# An antibody Fv against a RES family NAD+ phosphorylase from Geoalkalibacter

Target: MQVYRIARAQFARDLSGEGAALFGGRWNPRGEPLLYCANSTALAALEVLVHIDASLGLPKLARVTIEVPDEWIDPRAPIFFADERQCLRHGTNWLRSGESLCLKVLSATLPPVATDSFNLLINPAHPAFAAIHLLDARAFEFDSRLF

Starting Fv: VH: DVQLQESGPSLVKPSQTLSLTCSVTGDSIKKKAWSWIRKFPGNRLEYMGYVITEELTGYNPSLKSRISITRDTSKNQYYLDLNSVTTEDTATYYCANYPAKYWGQGTLVTVSA VL: DIVLTQSPATLSVTPGNSVSLSCRASQSVYSYLHWYQQKSHESPRLLIKAASTLASGIPSRFSGSGSGTDFTLSINSVETEDFGMYFCQQYFGGLSTFGGGTKLEIK

Modelled complex:
Amino acid sequence: MQVYRIARAQFARDLSGEGAALFGGRWNPRGEPLLYCANSTALAALEVLVHIDASLGLPKLARVTIEVPDEWIDPRAPIFFADERQCLRHGTNWLRSGESLCLKVLSATLPPVATDSFNLLINPAHPAFAAIHLLDARAFEFDSRLF
Amino acid sequence: DVQLQESGPSLVKPSQTLSLTCSVTGDSIKKKAWSWIRKFPGNRLEYMGYVITEELTGYNPSLKSRISITRDTSKNQYYLDLNSVTTEDTATYYCANYPAKYWGQGTLVTVSA
Amino acid sequence: DIVLTQSPATLSVTPGNSVSLSCRASQSVYSYLHWYQQKSHESPRLLIKAASTLASGIPSRFSGSGSGTDFTLSINSVETEDFGMYFCQQYFGGLSTFGGGTKLEIK
Repeated sequence: MQVYRIARAQFARDLSGEGAALFGGRWNPRGEPLLYCANSTALAALEVLVHIDASLGLPKLARVTIEVPDEWIDPRAPIFFADERQCLRHGTNWLRSGESLCLKVLSATLPPVATDSFNLLINPAHPAFAAIHLLDARAFEFDSRLF
Repeated sequence: DVQLQESGPSLVKPSQTLSLTCSVTGDSIKKKAWSWIRKFPGNRLEYMGYVITEELTGYNPSLKSRISITRDTSKNQYYLDLNSVTTEDTATYYCANYPAKYWGQGTLVTVSA
Repeated sequence: DIVLTQSPATLSVTPGNSVSLSCRASQSVYSYLHWYQQKSHESPRLLIKAASTLASGIPSRFSGSGSGTDFTLSINSVETEDFGMYFCQQYFGGLSTFGGGTKLEIK
């Protein structure tokens, strides 16, 4: 399965998840790495777009394409919690369990019924992380009409 | 409830291959990492390695040339093969999930002539 | 390899007293460290998950703390059933490793 990130161009090839460790995220505590990906370029772009302040200038971005073997992706429906604290608790417990490589979650940017669009969270500390591959990192720009 | 059970010989001669089976019940072995760990007569634990798929294994460097960990998903089992054993390989062998929440009961393997 | 160093190697204690066991990693393992108890002729028993979370069914006199490279297992008011071996295990990426163990014996 191919998954995607939209990341700052200077860090596009870094799959360590250390960026998310620096400040924490919706699903990971500060200090613990997590790689956030989406199952489509459109969703990856949307996840970044909701946090852009165009008045501060647009960052140089890249689209990162990552291959994850299908055997590591649970076919069951993505997880959804409306409460951010519950997302963080679940993600923290999942990361610290070390039991699986990937966790499918719904995006907070879309209604919960959109189960065909999901983020794939990848645990860099899991031994199966060696099976994921960076396929491509290319310059990415938003269409100016979005601003 | 995940349960693990080791099986195999309790006595192996030097230079032979030690072969053990771990039978897993209560969960599928697919999409998960599974470990072999041993305890020496001095109460020292050694992580031997893990299997995830046929192409994705990790082995303790001290055992790298002698160890193979494989699986059979149709039987829900995974296996340890340790080649060219010596008396220093005498230990209690455990199977466990990764990172090691569930353990088998252990099987003592003695290597002697 | 990430080396885990446990100290002391042996700790003698009178029941009712409290003790602390140390585990030090050669590089950061974040919070990805488990503590186990192993009594004679038994499989290891998980005590503390991920540095600080008490495992199911473990008495509250056990606790864990630390992150990164320095970790502590504490036993408040040691009971006679607590003697045995204690091991730390790191599971941060790649190959997992165990510490050399601390033997807790009753004085």

Every structure and binding outcome here is a computer prediction, not a measurement.

## Around target Pro127 and Glu71

We begin with Y98W in the heavy chain (HC) and S31K in the light chain (LC). Carrying these, the binder is predicted to be a stronger one than the starting sequence. Each chain is numbered sequentially, and residues without HC or LC are the target's. HC Tyr98 rests on Pro127, whereas the broader tryptophan also reaches Gly98 and His126. LC Lys31 lies against Glu32 and Arg96, which serine only brushes. Either added surface could help, and this becomes the parent sequence.

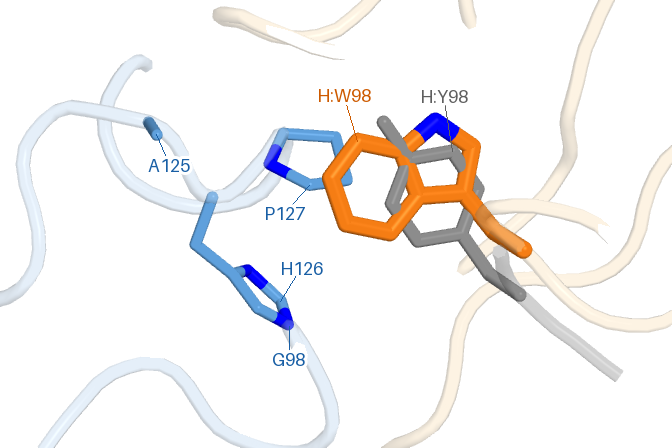
HC Y98W beside target Gly98, His126 and Pro127, with the old side chain gray, the new one orange and target residues blue. These views use one predicted model apiece and draw its polar contacts as dashes; only those that persist from model to model count as bonds in the text.

Next, the binder is changed by HC L56M with LC Y30L, Y32F and G93F. What follows for binding is a large predicted impairment, and no reliable pose emerges. In the parent, LC Tyr30 hydrogen-bonds to Glu18, which leucine cannot do, and LC Gly93 makes a backbone hydrogen bond with Ala125, where a bulky ring might intrude. We can't separate these possibilities.

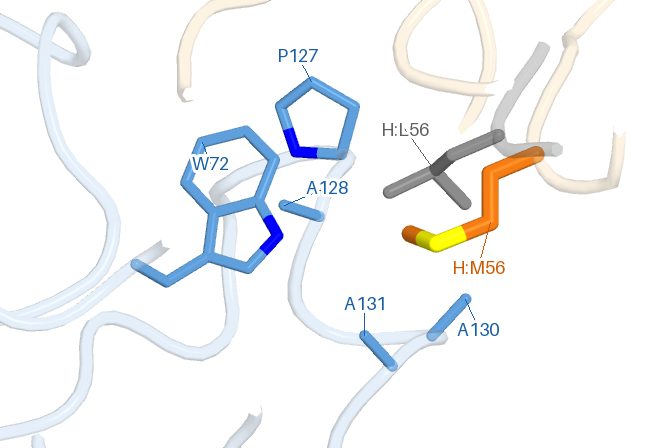
HC L56M near target Trp72, Ala128, Ala130 and Ala131.

The design with HC K31G, I52V and W98H plus LC F92K is predicted to bind more avidly than the parent sequence. HC Gly31 makes a backbone hydrogen bond to Glu71, which lysine merely grazes. HC Val52 keeps isoleucine's contacts with Trp72, Pro127 and Ala128. Meanwhile, HC Lys30 settles against Glu71, and HC Leu56 against Ala130 and Ala131. These gains may outweigh HC His98 retreating to Pro127 alone and LC Lys92 easing off Ala125. All four mutations carry forward.

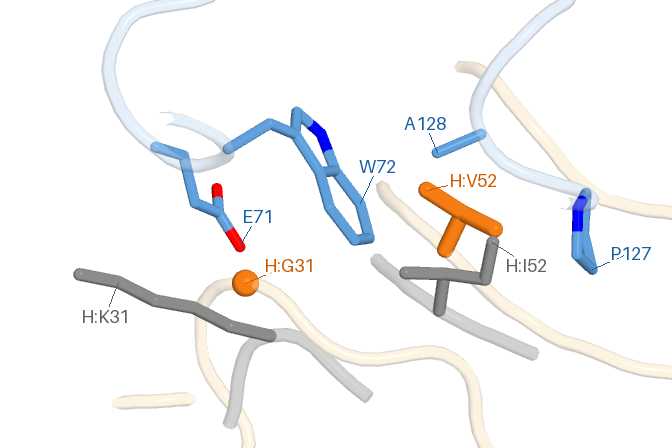
HC I52V and K31G with target Glu71, Trp72, Pro127 and Ala128.

## The light chain beside target Arg96

With HC G31I and H98N plus LC K31Q and Y32L, we expect the binder to lose much of its affinity. HC Ile31 touches Trp72 but gives up the hydrogen bond to Glu71, and HC Asn98 hardly reaches Pro127. In the parent, LC Tyr32 now hydrogen-bonds to Glu32 while lying against Arg96 and Ala125; leucine loses the bond and most of the packing. LC Gln31 removes a positive charge near Arg96, apparently too little compensation.

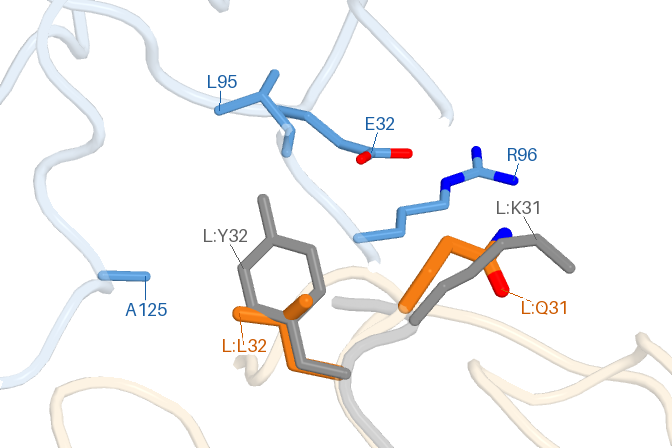
LC Y32L and K31Q with target Glu32, Leu95, Arg96 and Ala125.

Now take HC T53D with LC Y32T, A50W and G94A. The modelled grip is far looser than before, and the binder cannot be placed with confidence. Threonine is probably too short to do the work of LC Tyr32. Tryptophan may crowd Arg96 where LC Ala50 fits, and HC Asp53 could put a negative charge near Glu71.

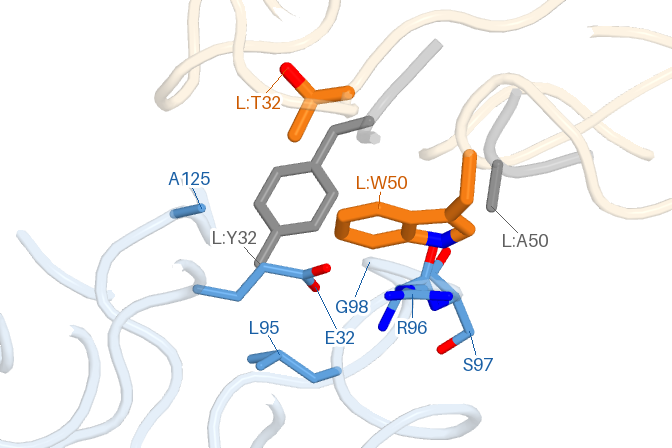
LC A50W and Y32T, laid onto the parent's pose, near target Glu32, Arg96 and Ser97.

Judged against the parent sequence, HC L56F with LC Y32T, Y91L and G94Q confers greatly diminished predicted binding. Again the pose is uncertain. LC Tyr91 normally hydrogen-bonds to the Arg96 backbone and packs against Arg96 and Gly98, so both tyrosines around that arginine are gone. Phenylalanine may also suit the alanine patch less well than HC Leu56 does.

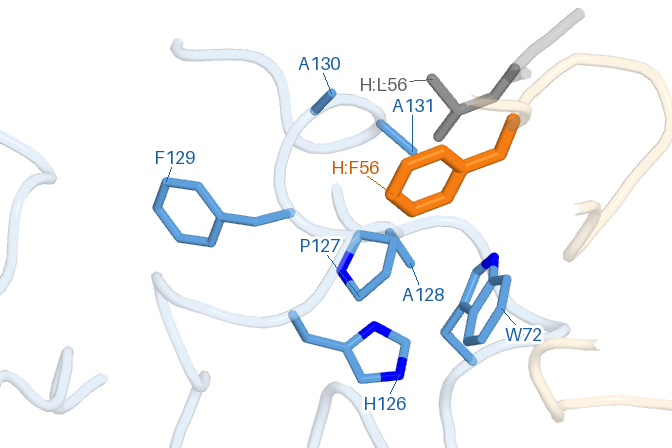
HC L56F, laid onto the parent's pose, near target Ala128, Ala130 and Ala131.

Carrying HC K32Y and Y50F with LC Y30H and Y32R, the binder is expected to be much weaker than the parent sequence. There is no dependable pose to inspect. The LC mutations replace the tyrosines that hydrogen-bond to Glu18 and Glu32, and although arginine could pair with Glu32, it would also bring like charge toward Arg96.

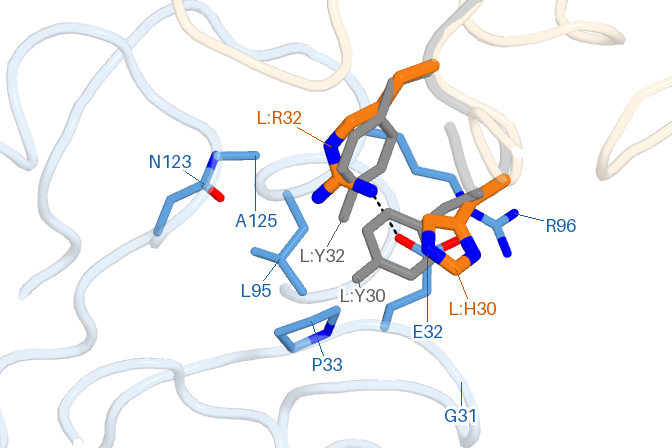
LC Y32R and Y30H near target Glu32, Pro33, Arg96 and Ala125.

## CDR-L3 and CDR-H2

This time the changes are HC K30R and Y50F with LC Y91H and G94N, and the predicted result is impaired binding. HC Arg30 and HC Phe50 preserve the contacts with Glu71 and Pro127, respectively. LC His91 keeps the hydrogen bond to the Arg96 backbone but loses tyrosine's packing, suggesting that the bond is only part of the job. LC Asn94 makes no lasting contact, and the bond between LC Gly93 and Ala125 disappears.

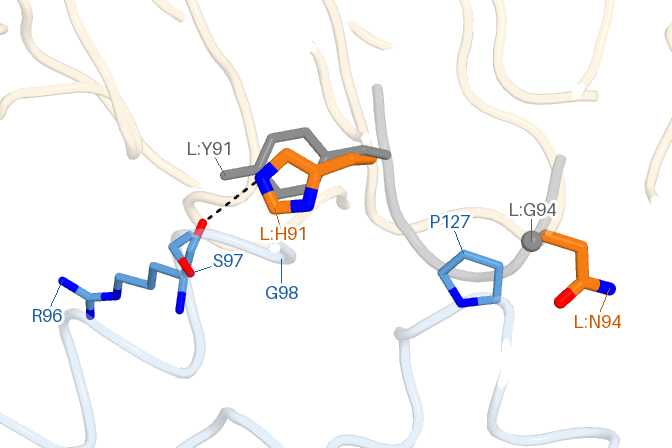
LC Y91H and G94N with target Arg96, Gly98 and Pro127.

The design with HC K30I and L56I plus LC A50L and G93N is expected to bind far less avidly than the parent sequence. It adopts a different pose: LC Leu50 meets Glu71 instead of Arg96, and LC Asn93 meets Pro127 instead of Ala125. HC Ile30 leaves Glu71, and HC Ile56 retains only Ala130. Enlarging two small LC residues may have displaced the binder.

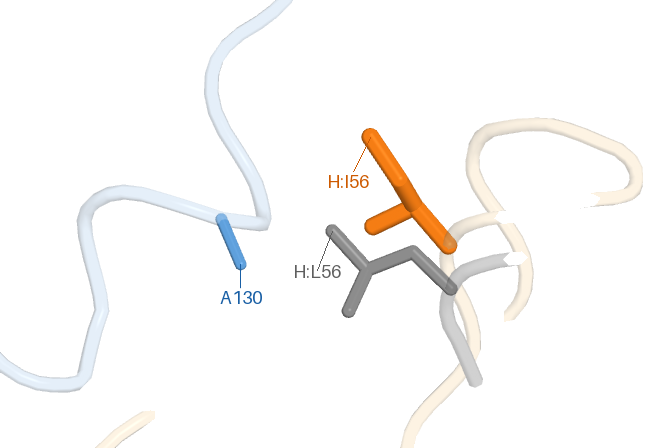
HC L56I beside target Ala130, with the parent laid onto the new pose.

With just LC Y32H and Y91E, predicted affinity falls sharply. No convincing pose remains. Both replacements can form hydrogen bonds, but neither matches tyrosine's reach and broad ring. Even a glutamate near positive Arg96 doesn't rescue the pair, so shape seems to matter here.

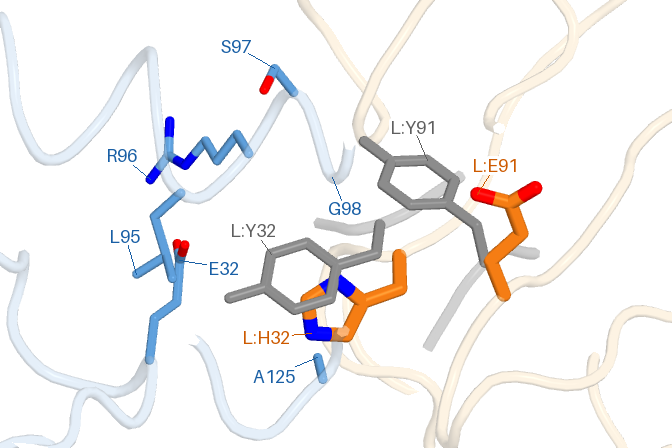
LC Y32H and Y91E, laid onto the parent's pose, near target Glu32, Arg96 and Gly98.

For HC V52L with LC K31S, K92Y and G94A, the computed grip is much looser than before. HC Leu52 touches the same residues as valine, LC Ser31 stays against Arg96, and LC Tyr92 adds packing on Ala125. However, HC Leu56 slips off Ala128 and Ala130, and LC Gly93 loses its hydrogen bond. The contacts don't fully explain so large a drop.

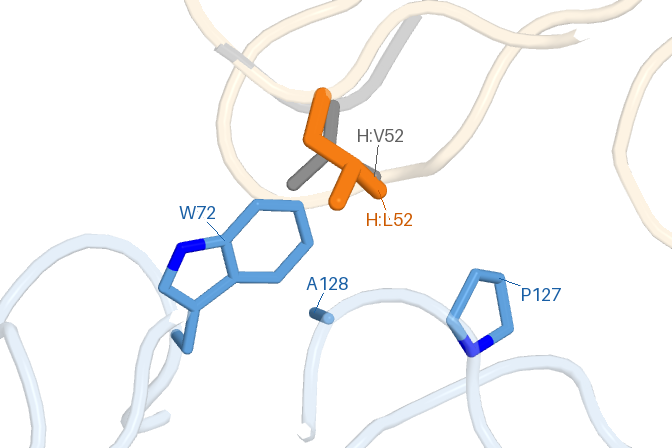
HC V52L with target Trp72, Pro127 and Ala128.

Relative to the parent sequence, HC K32W and H98L with LC Y30A and Y91F are predicted to diminish binding greatly. The pose is unresolved. LC Phe91 keeps the ring but lacks the hydroxyl that presumably bonds to Arg96, while LC Ala30 is unlikely to reach Glu18 or Pro33. The HC mutations, beside Trp72 and Pro127, could also contribute.

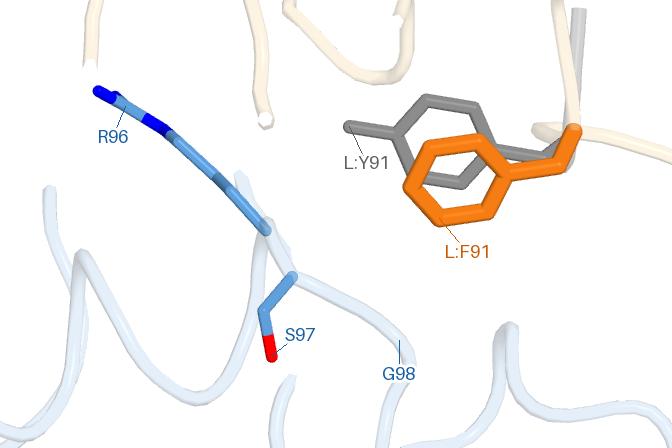
LC Y91F near target Arg96, Ser97 and Gly98.

## The heavy chain at target Trp72 and Pro127

Carrying HC G31K and T53P, the binder is predicted to be weaker than the parent sequence. HC Lys31 keeps the backbone hydrogen bond to Glu71, so that bond doesn't require glycine. Both new residues pack against Glu71, and HC Pro53 against Trp72 too. Yet HC Lys30 loses Glu71, HC Leu56 loses Ala128, and LC Tyr30 loses Glu32. Local gains may come at the expense of the wider fit.

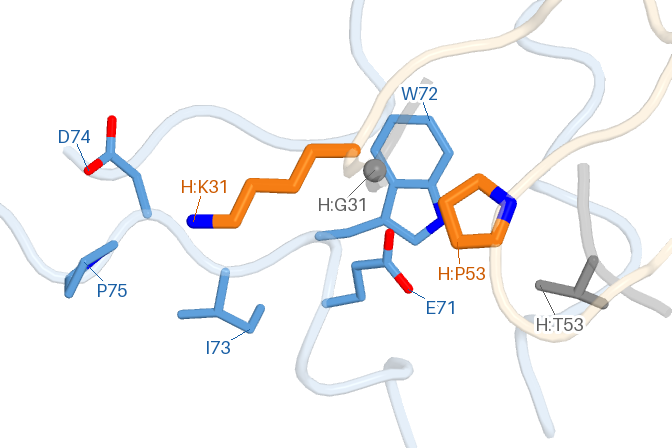
HC G31K and T53P with target Glu71 and Trp72.

The binder is now changed by HC A33V and T57N with LC K31S and G94A. The predicted effect is enhanced binding. HC Val33 spans Trp72 and Pro127, where alanine touches only the proline, and HC Pro99 gains Gly98. LC Ser31 removes the like charge beside Arg96, while HC Asn57 and LC Ala94 make no steady contact. The design tolerates losing the LC Gly93 hydrogen bond and the contact of HC Leu56 with Ala128.

Both LC mutations also appear in the much poorer design containing HC V52L, so they don't guarantee a gain. HC Val33 is a plausible contributor, though never tested alone. This becomes the parent sequence.

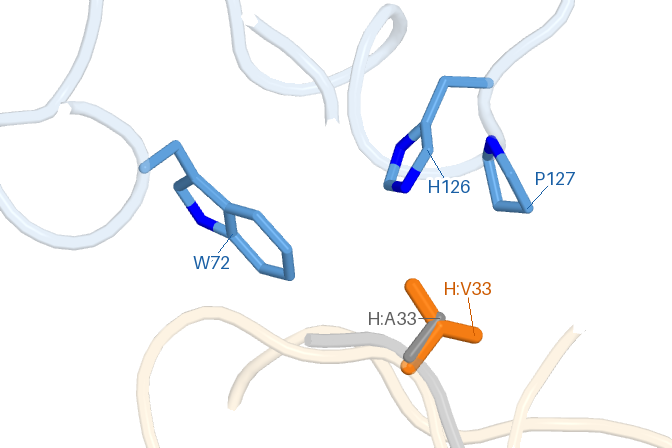
HC A33V with target Trp72, His126 and Pro127.

The design with HC Y50V and LC A50Y is predicted to bind less avidly than this parent. HC Val50 loses the contact tyrosine makes with Pro127. LC Tyr50 reaches Ser97 as well as Arg96, and the LC Gly93 bond returns, but LC Tyr32 stops packing against Glu32, and both LC Tyr91 and HC Pro99 come off Gly98. The added bulk may disturb its neighbours.

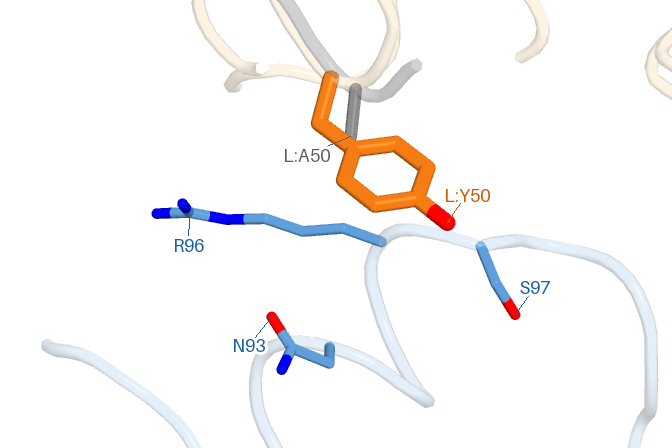
LC A50Y with target Asn93, Arg96 and Ser97.

## What this target wants

The best design is the one that introduces HC Val33. It has a confidently modelled interface and is predicted to bind far better than the start. It carries HC K31G, A33V, I52V, T57N and Y98H with LC F92K and G94A, and LC position 31 is serine again.

Its sequence: VH: DVQLQESGPSLVKPSQTLSLTCSVTGDSIKGKVWSWIRKFPGNRLEYMGYVVTEELNGYNPSLKSRISITRDTSKNQYYLDLNSVTTEDTATYYCANHPAKYWGQGTLVTVSA VL: DIVLTQSPATLSVTPGNSVSLSCRASQSVYSYLHWYQQKSHESPRLLIKAASTLASGIPSRFSGSGSGTDFTLSINSVETEDFGMYFCQQYKGALSTFGGGTKLEIK

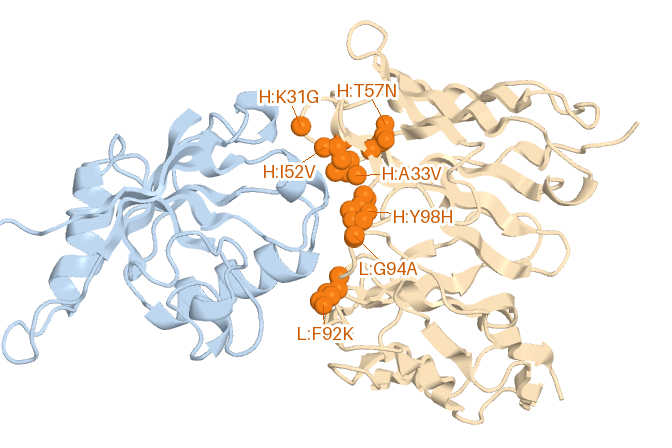
The final complex, with the target pale blue, the binder pale orange and side chains that differ from the start as orange spheres.

Around Trp72 and Pro127, the predictions favor compact hydrophobic side chains at HC Val33 and HC Val52, with the rings of HC Tyr50 and HC His98 against the proline. HC Leu56 covers Ala130 and Ala131. Glu71 is met by HC Lys30, the backbone of HC Gly31 and a salt bridge from framework HC Arg71.

Around Arg96, they favor tyrosines that both pack and hydrogen-bond: LC Tyr32 bonds to Glu32, and LC Tyr91 to the arginine's backbone. LC Tyr30 covers Glu32 and Pro33, while small LC Ser31 and LC Ala50 fit against Arg96.

The predictions argue against replacing those LC tyrosines or adding bulk at LC positions 50 and 93. Every design that does so fares worse, although each carries several mutations, so the case against any single one remains an inference.